Designing a minibinder against ARL2-binding protein

The target is ADP-ribosylation factor-like protein 2-binding protein from Hydra vulgaris.

Target sequence: MSAEQKEELLDEFLCNKPTPSNTQDKFFDSVIGFIEDIVVHPDFQHKQTNFLDKYCHEFEHCEENKLIYTPIFNEYVSMIEKHIESELVLRLPKFDMSEFMKILPARRNEVSEELFEMLLSLTDFLIFKELILDHKSYRDGKVADLSFGLTVTSFRKH

Starting binder: MNKAVLKKEIKQLLLELQIAMRKKGKRLDPDFAEKVRESIKNDDVTKEFLEEFYDILEALFEQQ

In silico complex, binder last:
Amino acid sequence: MSAEQKEELLDEFLCNKPTPSNTQDKFFDSVIGFIEDIVVHPDFQHKQTNFLDKYCHEFEHCEENKLIYTPIFNEYVSMIEKHIESELVLRLPKFDMSEFMKILPARRNEVSEELFEMLLSLTDFLIFKELILDHKSYRDGKVADLSFGLTVTSFRKH
Amino acid sequence: MNKAVLKKEIKQLLLELQIAMRKKGKRLDPDFAEKVRESIKNDDVTKEFLEEFYDILEALFEQQ
């Protein structure tokens, strides 16, 4: 099979789209690119994970919300936004987090669903609640794995 | 591996894969991404599914 045939097979999982040409689209694309770099960086992931570790046990899966959820949510938003702003201002001096979050929903098709949802967790409490409850379930699952000891067997490649 | 742990791992890998593809000027097949999201939502994730993700990442980056 030729290299061209291999490339065609790989393209079944990929789309190739033309890039936008206007200046506002380029600025938006730059912001998204830098946010992507920030959220995959260990510094961001450790801050997020440490926060979720600290508070996830205060949350429950029921529809009723405790009074403590609001201050926890506000603290999360403050921490994450401060981190993103501090990193972005160095790269894009004109960046305004508040303005960016206002235009983001109209441009969701230009952002992966996963990144869009992470960003919306900063403005939508229910998305944040799902995030921290998912983290609680993850932590409980890791404890269960440790309790069995033998479930940490090596994975076989197939 | 516990399903909640698998779910978290697959969610993170989907985010990272989308970012890596965008950096290469490419996009993940929307049908595949939606299938992954549905599997996570329905709590229908497996070790085999996680291994498929790693295979796609390896093919994409051609480690050398």

All structures and binding effects here are computed predictions, untested by experiment.

1. Q: What do the binder mutations Met1Phe and Lys23Gln do to the starting design? A: The modelled interface deteriorates, so the starting design remains the current lead. In helix 1, Lys23 forms a salt bridge with target Asp37 and hydrogen-bonds to the backbone of target Gly33. Neutral glutamine keeps only a hydrogen bond to that aspartate, plausibly a poorer match for an acidic patch. At the binder's tip, Phe1 also loses methionine's contact with target Phe155.

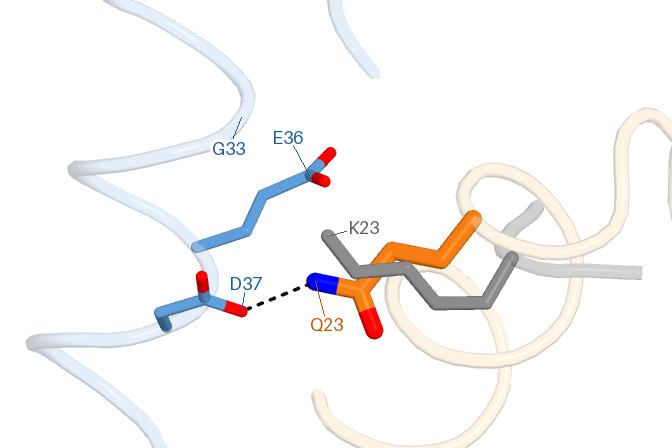
Lys23Gln beside target Gly33, Glu36 and Asp37, with the old side chain gray, the new one orange and target residues blue. Throughout, dashed lines are the polar contacts of just the one model drawn; the discussion ignores those that don't recur across predictions.

2. Q: What if Met1Phe is paired with Leu15Tyr? A: The modelled interface deteriorates sharply, and no reliable binding arrangement emerges. Leu15, in helix 1, normally rests against target Glu114 and Leu115. Since the previous round tolerates Phe1 well enough to dock, suspicion falls on the tyrosine, which may be too bulky for this spot.

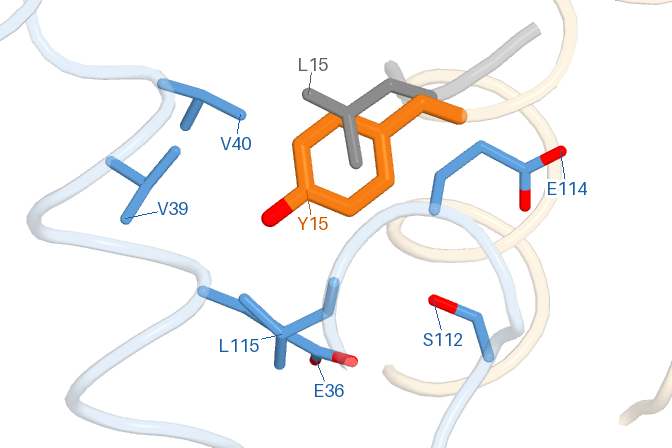
Leu15Tyr among target Glu36, Val40, Glu114 and Leu115.

3. Q: How does the binder fare with Ala4Pro, Glu9Arg, Leu14Phe and Glu62Asp? A: The modelled interface improves, and all four mutations enter the current lead. In helix 1, Pro4 and Phe14 keep their predecessors' partners, target Ser137 and Glu114 respectively. Positions 9 and 62 have no stable contact before or after. Elsewhere, binder Asn2 gains a hydrogen bond to the backbone of target Gly141, and binder Leu60 meets target Leu14 as binder Lys26 leaves it. A subtly better fit is possible, but no single mutation can be credited.

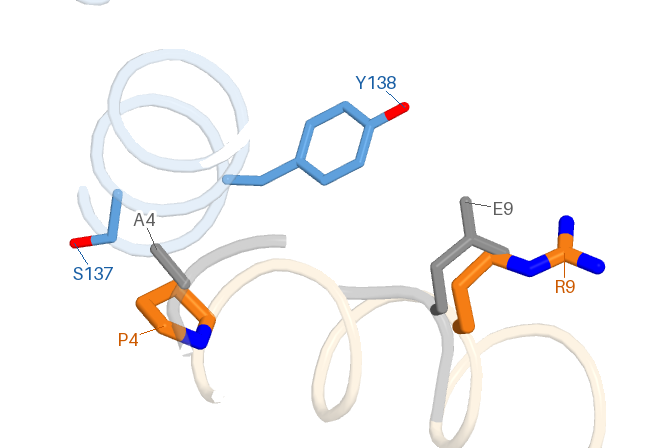
Ala4Pro and Glu9Arg with target Ser137 and Tyr138.

4. Q: What follows from Phe14Trp in helix 1 and Ala59Ser in helix 3? A: The modelled interface deteriorates. Tryptophan still lies against target Glu114, but polar serine gives up alanine's hydrophobic contact with target Leu10 and only grazes target Lys6. The binder shifts, drawing its Asp29 and Ile56 off target Phe13 and bringing its Arg22 near the like-charged target Lys17. Either mutation could drive that movement.

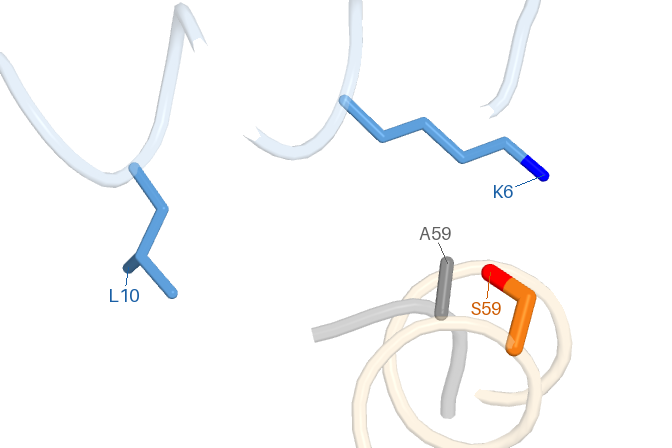
Ala59Ser near target Lys6 and Leu10.

5. Q: What is the effect of Leu28Phe, in the loop after helix 1, with Gln63Asn in helix 3? A: Together they make the modelled interface deteriorate. Phe28 presses on target Phe13 and Leu14, which leucine only brushes, while the shorter Asn63 trades target Leu10 for Lys6. The binder shifts much as in round 4, losing the same contacts with target Phe13 and the hydrogen bond from binder Gln18 to target Glu114. Better local packing apparently fails to repay those losses.

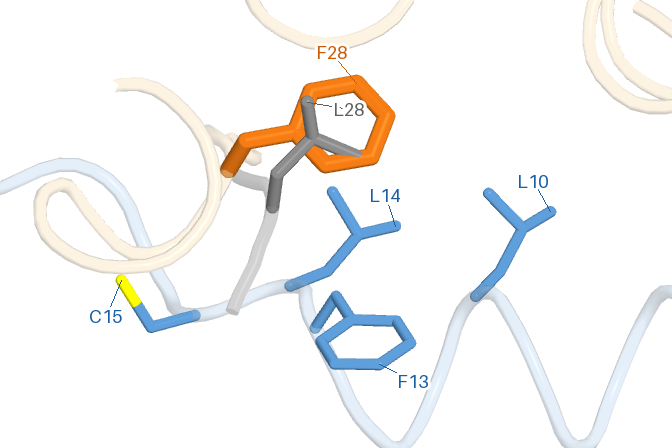
Leu28Phe with target Leu10, Phe13, Leu14 and Cys15.

6. Q: Where do Asn2Thr, Val5Tyr, Gln12Tyr and Arg27His take the design? A: The modelled interface deteriorates severely. Thr2 loses the hydrogen bond to target Gly141. Tyr5 retains target Tyr138 but not valine's contacts with target Gly141 and Lys142, while position 12 stays peripheral. In the loop, His27 keeps the backbone pairing with target Cys15 but drops arginine's bond to the backbone of target Pro18. These scattered losses probably add up.

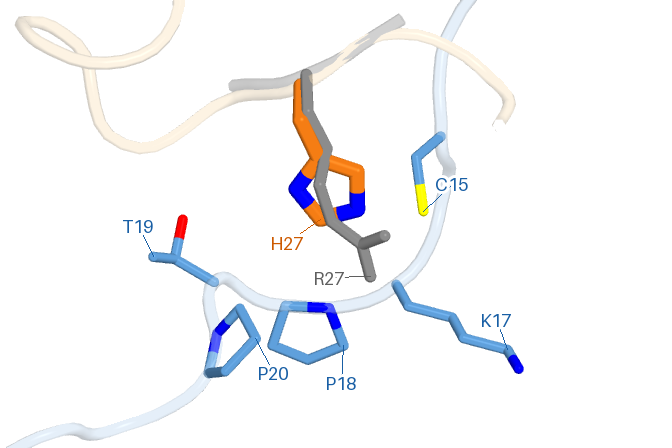
Arg27His beside the target loop residues Cys15 and Lys17 to Pro20.

7. Q: How do Pro30Ile in helix 2 and Leu60Tyr in helix 3 play out? A: A large deterioration of the modelled interface follows. Leu60 sits against target Leu10 and Leu14, whereas the larger, more polar tyrosine finds no lasting partner. Ile30 loses proline's faint contact with target Cys15. The binder moves, breaking the backbone pairing of its Arg27 with that cysteine. A poor fit at the leucine patch or altered backbone geometry at position 30 could be responsible.

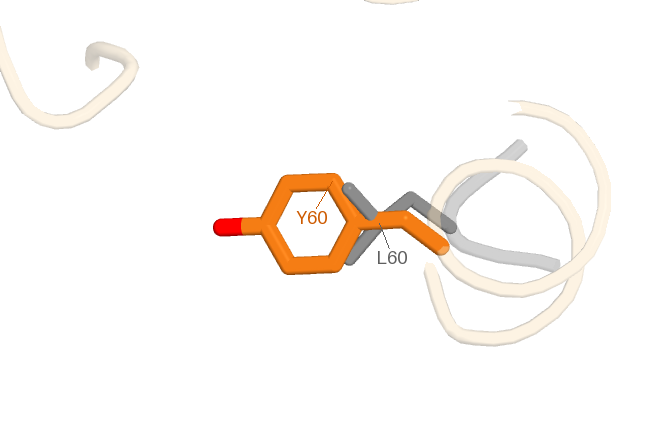
Leu60Tyr, with the old binder laid onto the new pose and no target residue close enough to draw.

8. Q: What happens with Gln12Val, Arg22Glu, Asp29Glu and Leu60Met? A: The modelled interface deteriorates greatly, leaving the binder without a dependable placement. Arg22, in helix 1, forms a salt bridge with target Glu36, so reversing its charge should replace attraction with repulsion. That is only an inference: binder Asp29, whose backbone pairs with target Phe13, changes too, as do Leu60 and the peripheral Gln12.

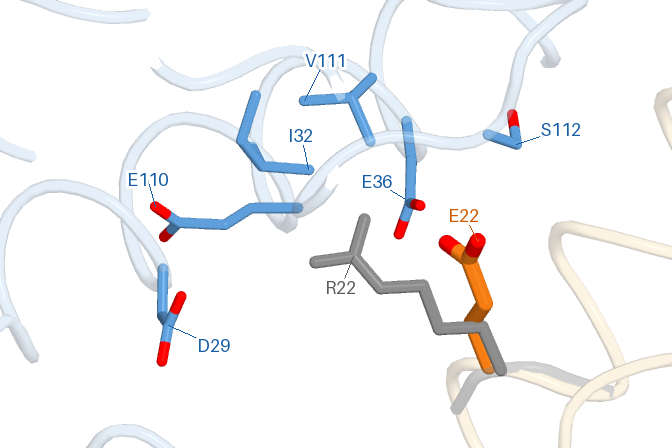
Arg22Glu, laid onto the earlier design's pose, near target Asp29, Ile32 and Glu36.

9. Q: What comes of Lys8Tyr in helix 1 and Ala33Leu in helix 2? A: The modelled interface improves, and both mutations join the current lead. Like lysine, Tyr8 hydrogen-bonds to target His135 and contacts target Tyr138, but it also lies against target Asp134 and His135. A broad ring with a polar tip seems suited to this partly aromatic surface. Binder Ile19 also gains target Val40, and binder Arg27 bonds to the backbone of target Lys17. Position 33 makes no stable contact either way, though leucine could help indirectly.

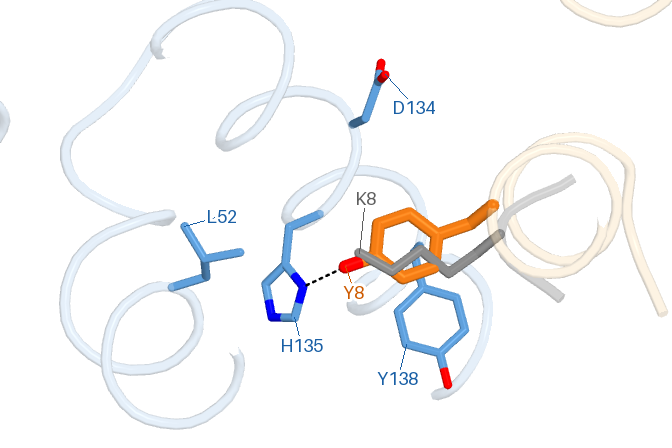
Lys8Tyr among target Leu52, Asp134, His135 and Tyr138.

10. Q: How does the current lead respond to Arg9Tyr in helix 1 and Asp55Asn in helix 3? A: Its modelled interface deteriorates markedly. Both positions have little or no contact beforehand; now Tyr9 reaches target Phe148 and Val152, and Asn55 meets target Met1. However, the binder shifts, and its Tyr8 loses target Asp134 and His135. The new contacts seem to come at the expense of more useful ones.

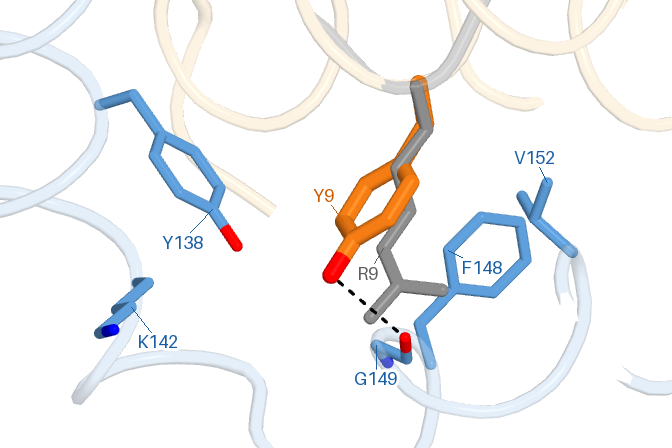
Arg9Tyr with target Tyr138, Phe148 and Val152.

11. Q: What do Lys11Leu and Leu60Ile bring? A: They bring a steep deterioration of the modelled interface, with no trustworthy docking. Leucine cannot reproduce the salt bridge from Lys11, in helix 1, to target Asp134. Isoleucine stays hydrophobic but branches nearer the backbone, which may spoil the fit against target Leu10 and Leu14. The two effects cannot be separated.

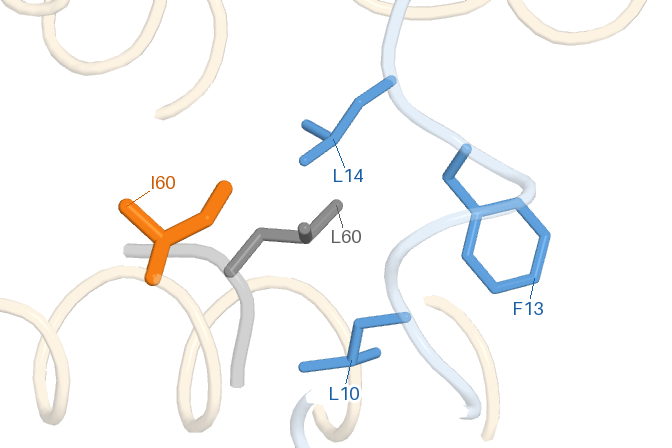
Leu60Ile, laid onto the earlier design's pose, beside target Leu10, Phe13 and Leu14.

12. Q: What results from Met21Leu and Lys23Leu, both in helix 1? A: The modelled interface deteriorates substantially. Leu21 preserves methionine's contact with target Leu14. Leu23, however, loses the current lead's salt bridges to target Glu36 and Asp37 and its bond to target Gly33. As in round 1, removing this positive charge is the likelier cause.

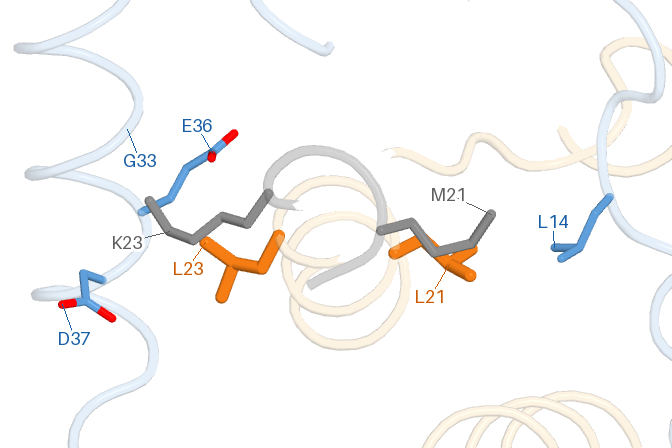
Lys23Leu and Met21Leu with target Leu14, Gly33, Glu36 and Asp37.

13. Q: How about Lys11Asn, Lys23Asn, Ala59Tyr and Leu60Phe together? A: The modelled interface deteriorates heavily, and the binder's position becomes uncertain. Short, neutral asparagines cannot replace the lysines' salt bridges to target Asp134, Glu36 and Asp37. Meanwhile, large rings replace the compact helix 3 side chains facing target Leu10. Lost attraction and crowding may both contribute.

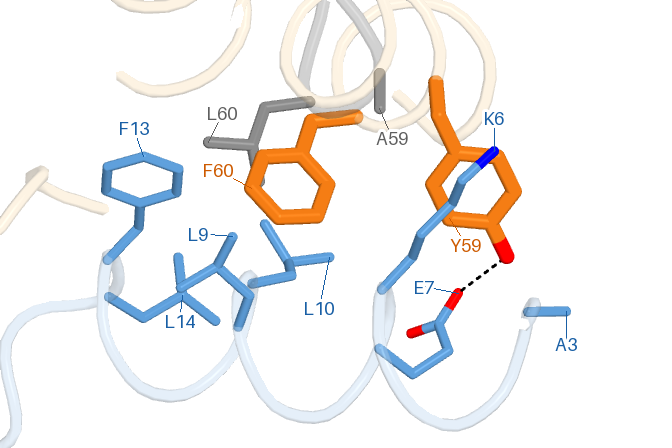
Leu60Phe and Ala59Tyr near target Lys6, Leu10, Phe13 and Leu14.

14. Q: What do Tyr8Asn, Leu15His, Met21Phe and Lys23Tyr do along helix 1? A: The modelled interface deteriorates drastically, with no convincing complex predicted. Asn8 lacks the ring that covers target His135, and Tyr23 lacks the charge for target Glu36 and Asp37. His15 puts a polar ring where leucine meets target Leu115, and Phe21 adds bulk where methionine meets target Leu14. Any of these could matter.

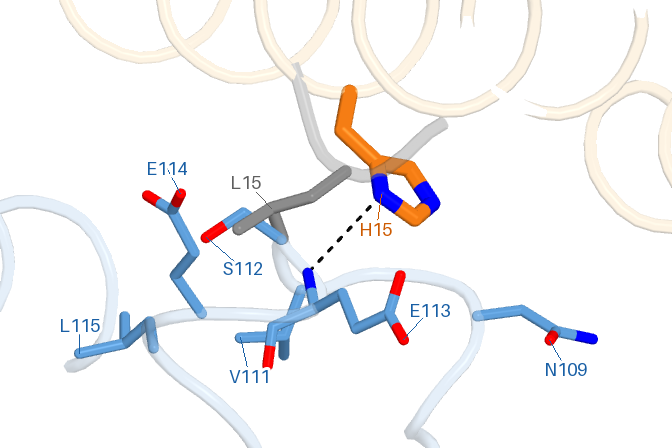
Leu15His near target Ser112, Glu113, Glu114 and Leu115.

15. Q: What is the outcome of Ile56His and Leu60Phe in helix 3? A: The modelled interface deteriorates considerably. Phe60 keeps target Leu10 and Leu14 and adds target Phe13, but the more polar His56 loses isoleucine's hold on that same phenylalanine. Binder Ala59 leaves target Leu10, and binder Arg27 loses its bonds to target Lys17 and Pro18. Changing side-chain shapes here may disturb the neighbouring loop.

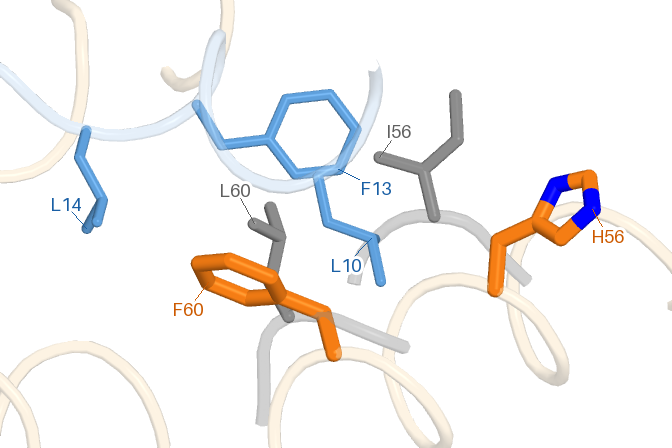
Leu60Phe and Ile56His with target Leu10, Phe13 and Leu14.

16. Q: How does the design fare with Glu16Lys in helix 1 and Arg27Ala in the loop? A: The modelled interface deteriorates. Lys16 loses glutamate's hydrogen bond to target Gln45. Ala27 keeps the backbone pairing with target Cys15, which needs no particular side chain. It loses arginine's packing against target Cys15 and Pro20 and the bonds to the backbones of target Lys17 and Pro18, presumably for lack of reach and hydrogen-bond donors.

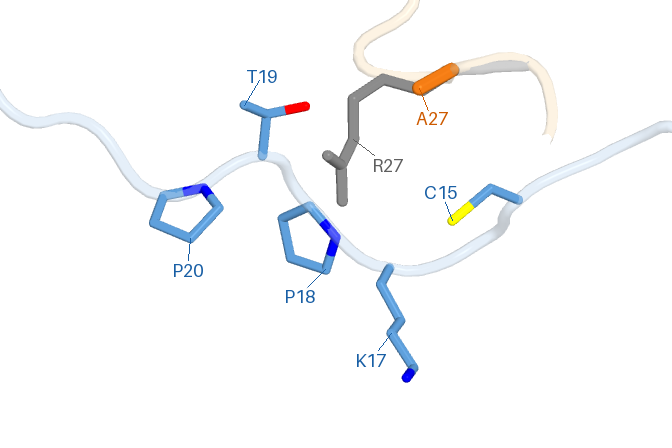
Arg27Ala beside target Cys15, Lys17, Pro18 and Pro20.

17. Q: What follows when the loop mutations Asn2Ser and Arg27Ser are combined? A: The modelled interface deteriorates sharply. Ser27, like alanine, retains only the backbone pairing with target Cys15. Ser2 exchanges asparagine's contacts with target Gly141 for a backbone hydrogen bond to target Asp145. Binder Asp29 also stops nestling against target Phe13, and binder Leu60 leaves target Leu14. The damage probably comes from loosening both regions.

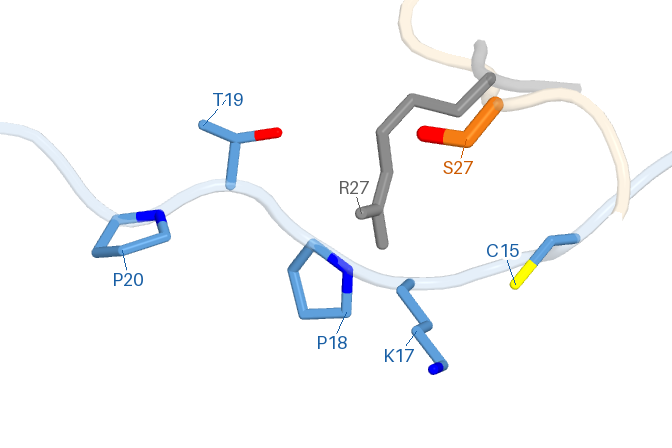
Arg27Ser beside target Cys15, Lys17, Pro18 and Pro20.

The best design is the one from round 9, carrying Ala4Pro, Lys8Tyr, Glu9Arg, Leu14Phe, Ala33Leu and Glu62Asp. Its modelled interface is confidently predicted and improves greatly on the start.

Final binder: MNKPVLKYRIKQLFLELQIAMRKKGKRLDPDFLEKVRESIKNDDVTKEFLEEFYDILEALFDQQ

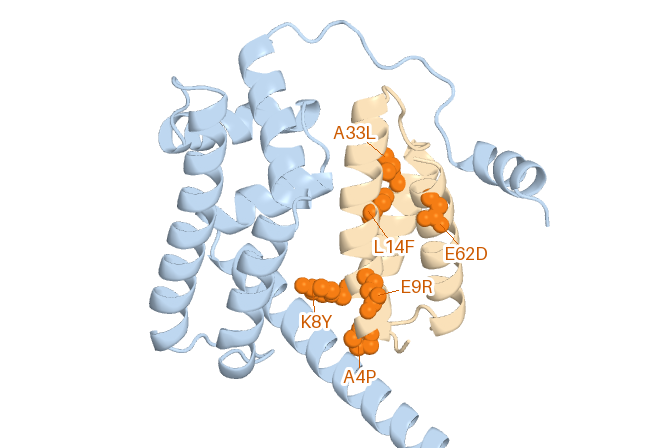
The whole final complex, with the target pale blue, the binder pale orange and side chains that differ from the start as orange spheres.

Mutations always come in groups here, so preferences at single positions are inferred. Along binder helix 1, the predictions favor positive charges facing target acids: Lys11 for Asp134, Arg22 for Glu36, and Lys23 for Glu36 and Asp37. They also favor compact Val5 and aromatic Tyr8 against the target surface around Tyr138, and Leu15 against target Leu115.

In the binder's loops, they favor Asn2 at target Gly141 and the long, hydrogen-bonding Arg27 along target Cys15 to Pro20, beside the backbone pairing of binder Asp29 with target Phe13. In helix 3, they favor aliphatic Ile56, Ala59 and Leu60 over target Leu10, Phe13 and Leu14. They disfavor removing or reversing the positive charges, shortening Arg27, replacing Leu15 or the helix 3 trio with rings or polar groups, and gaining new contacts that displace established ones.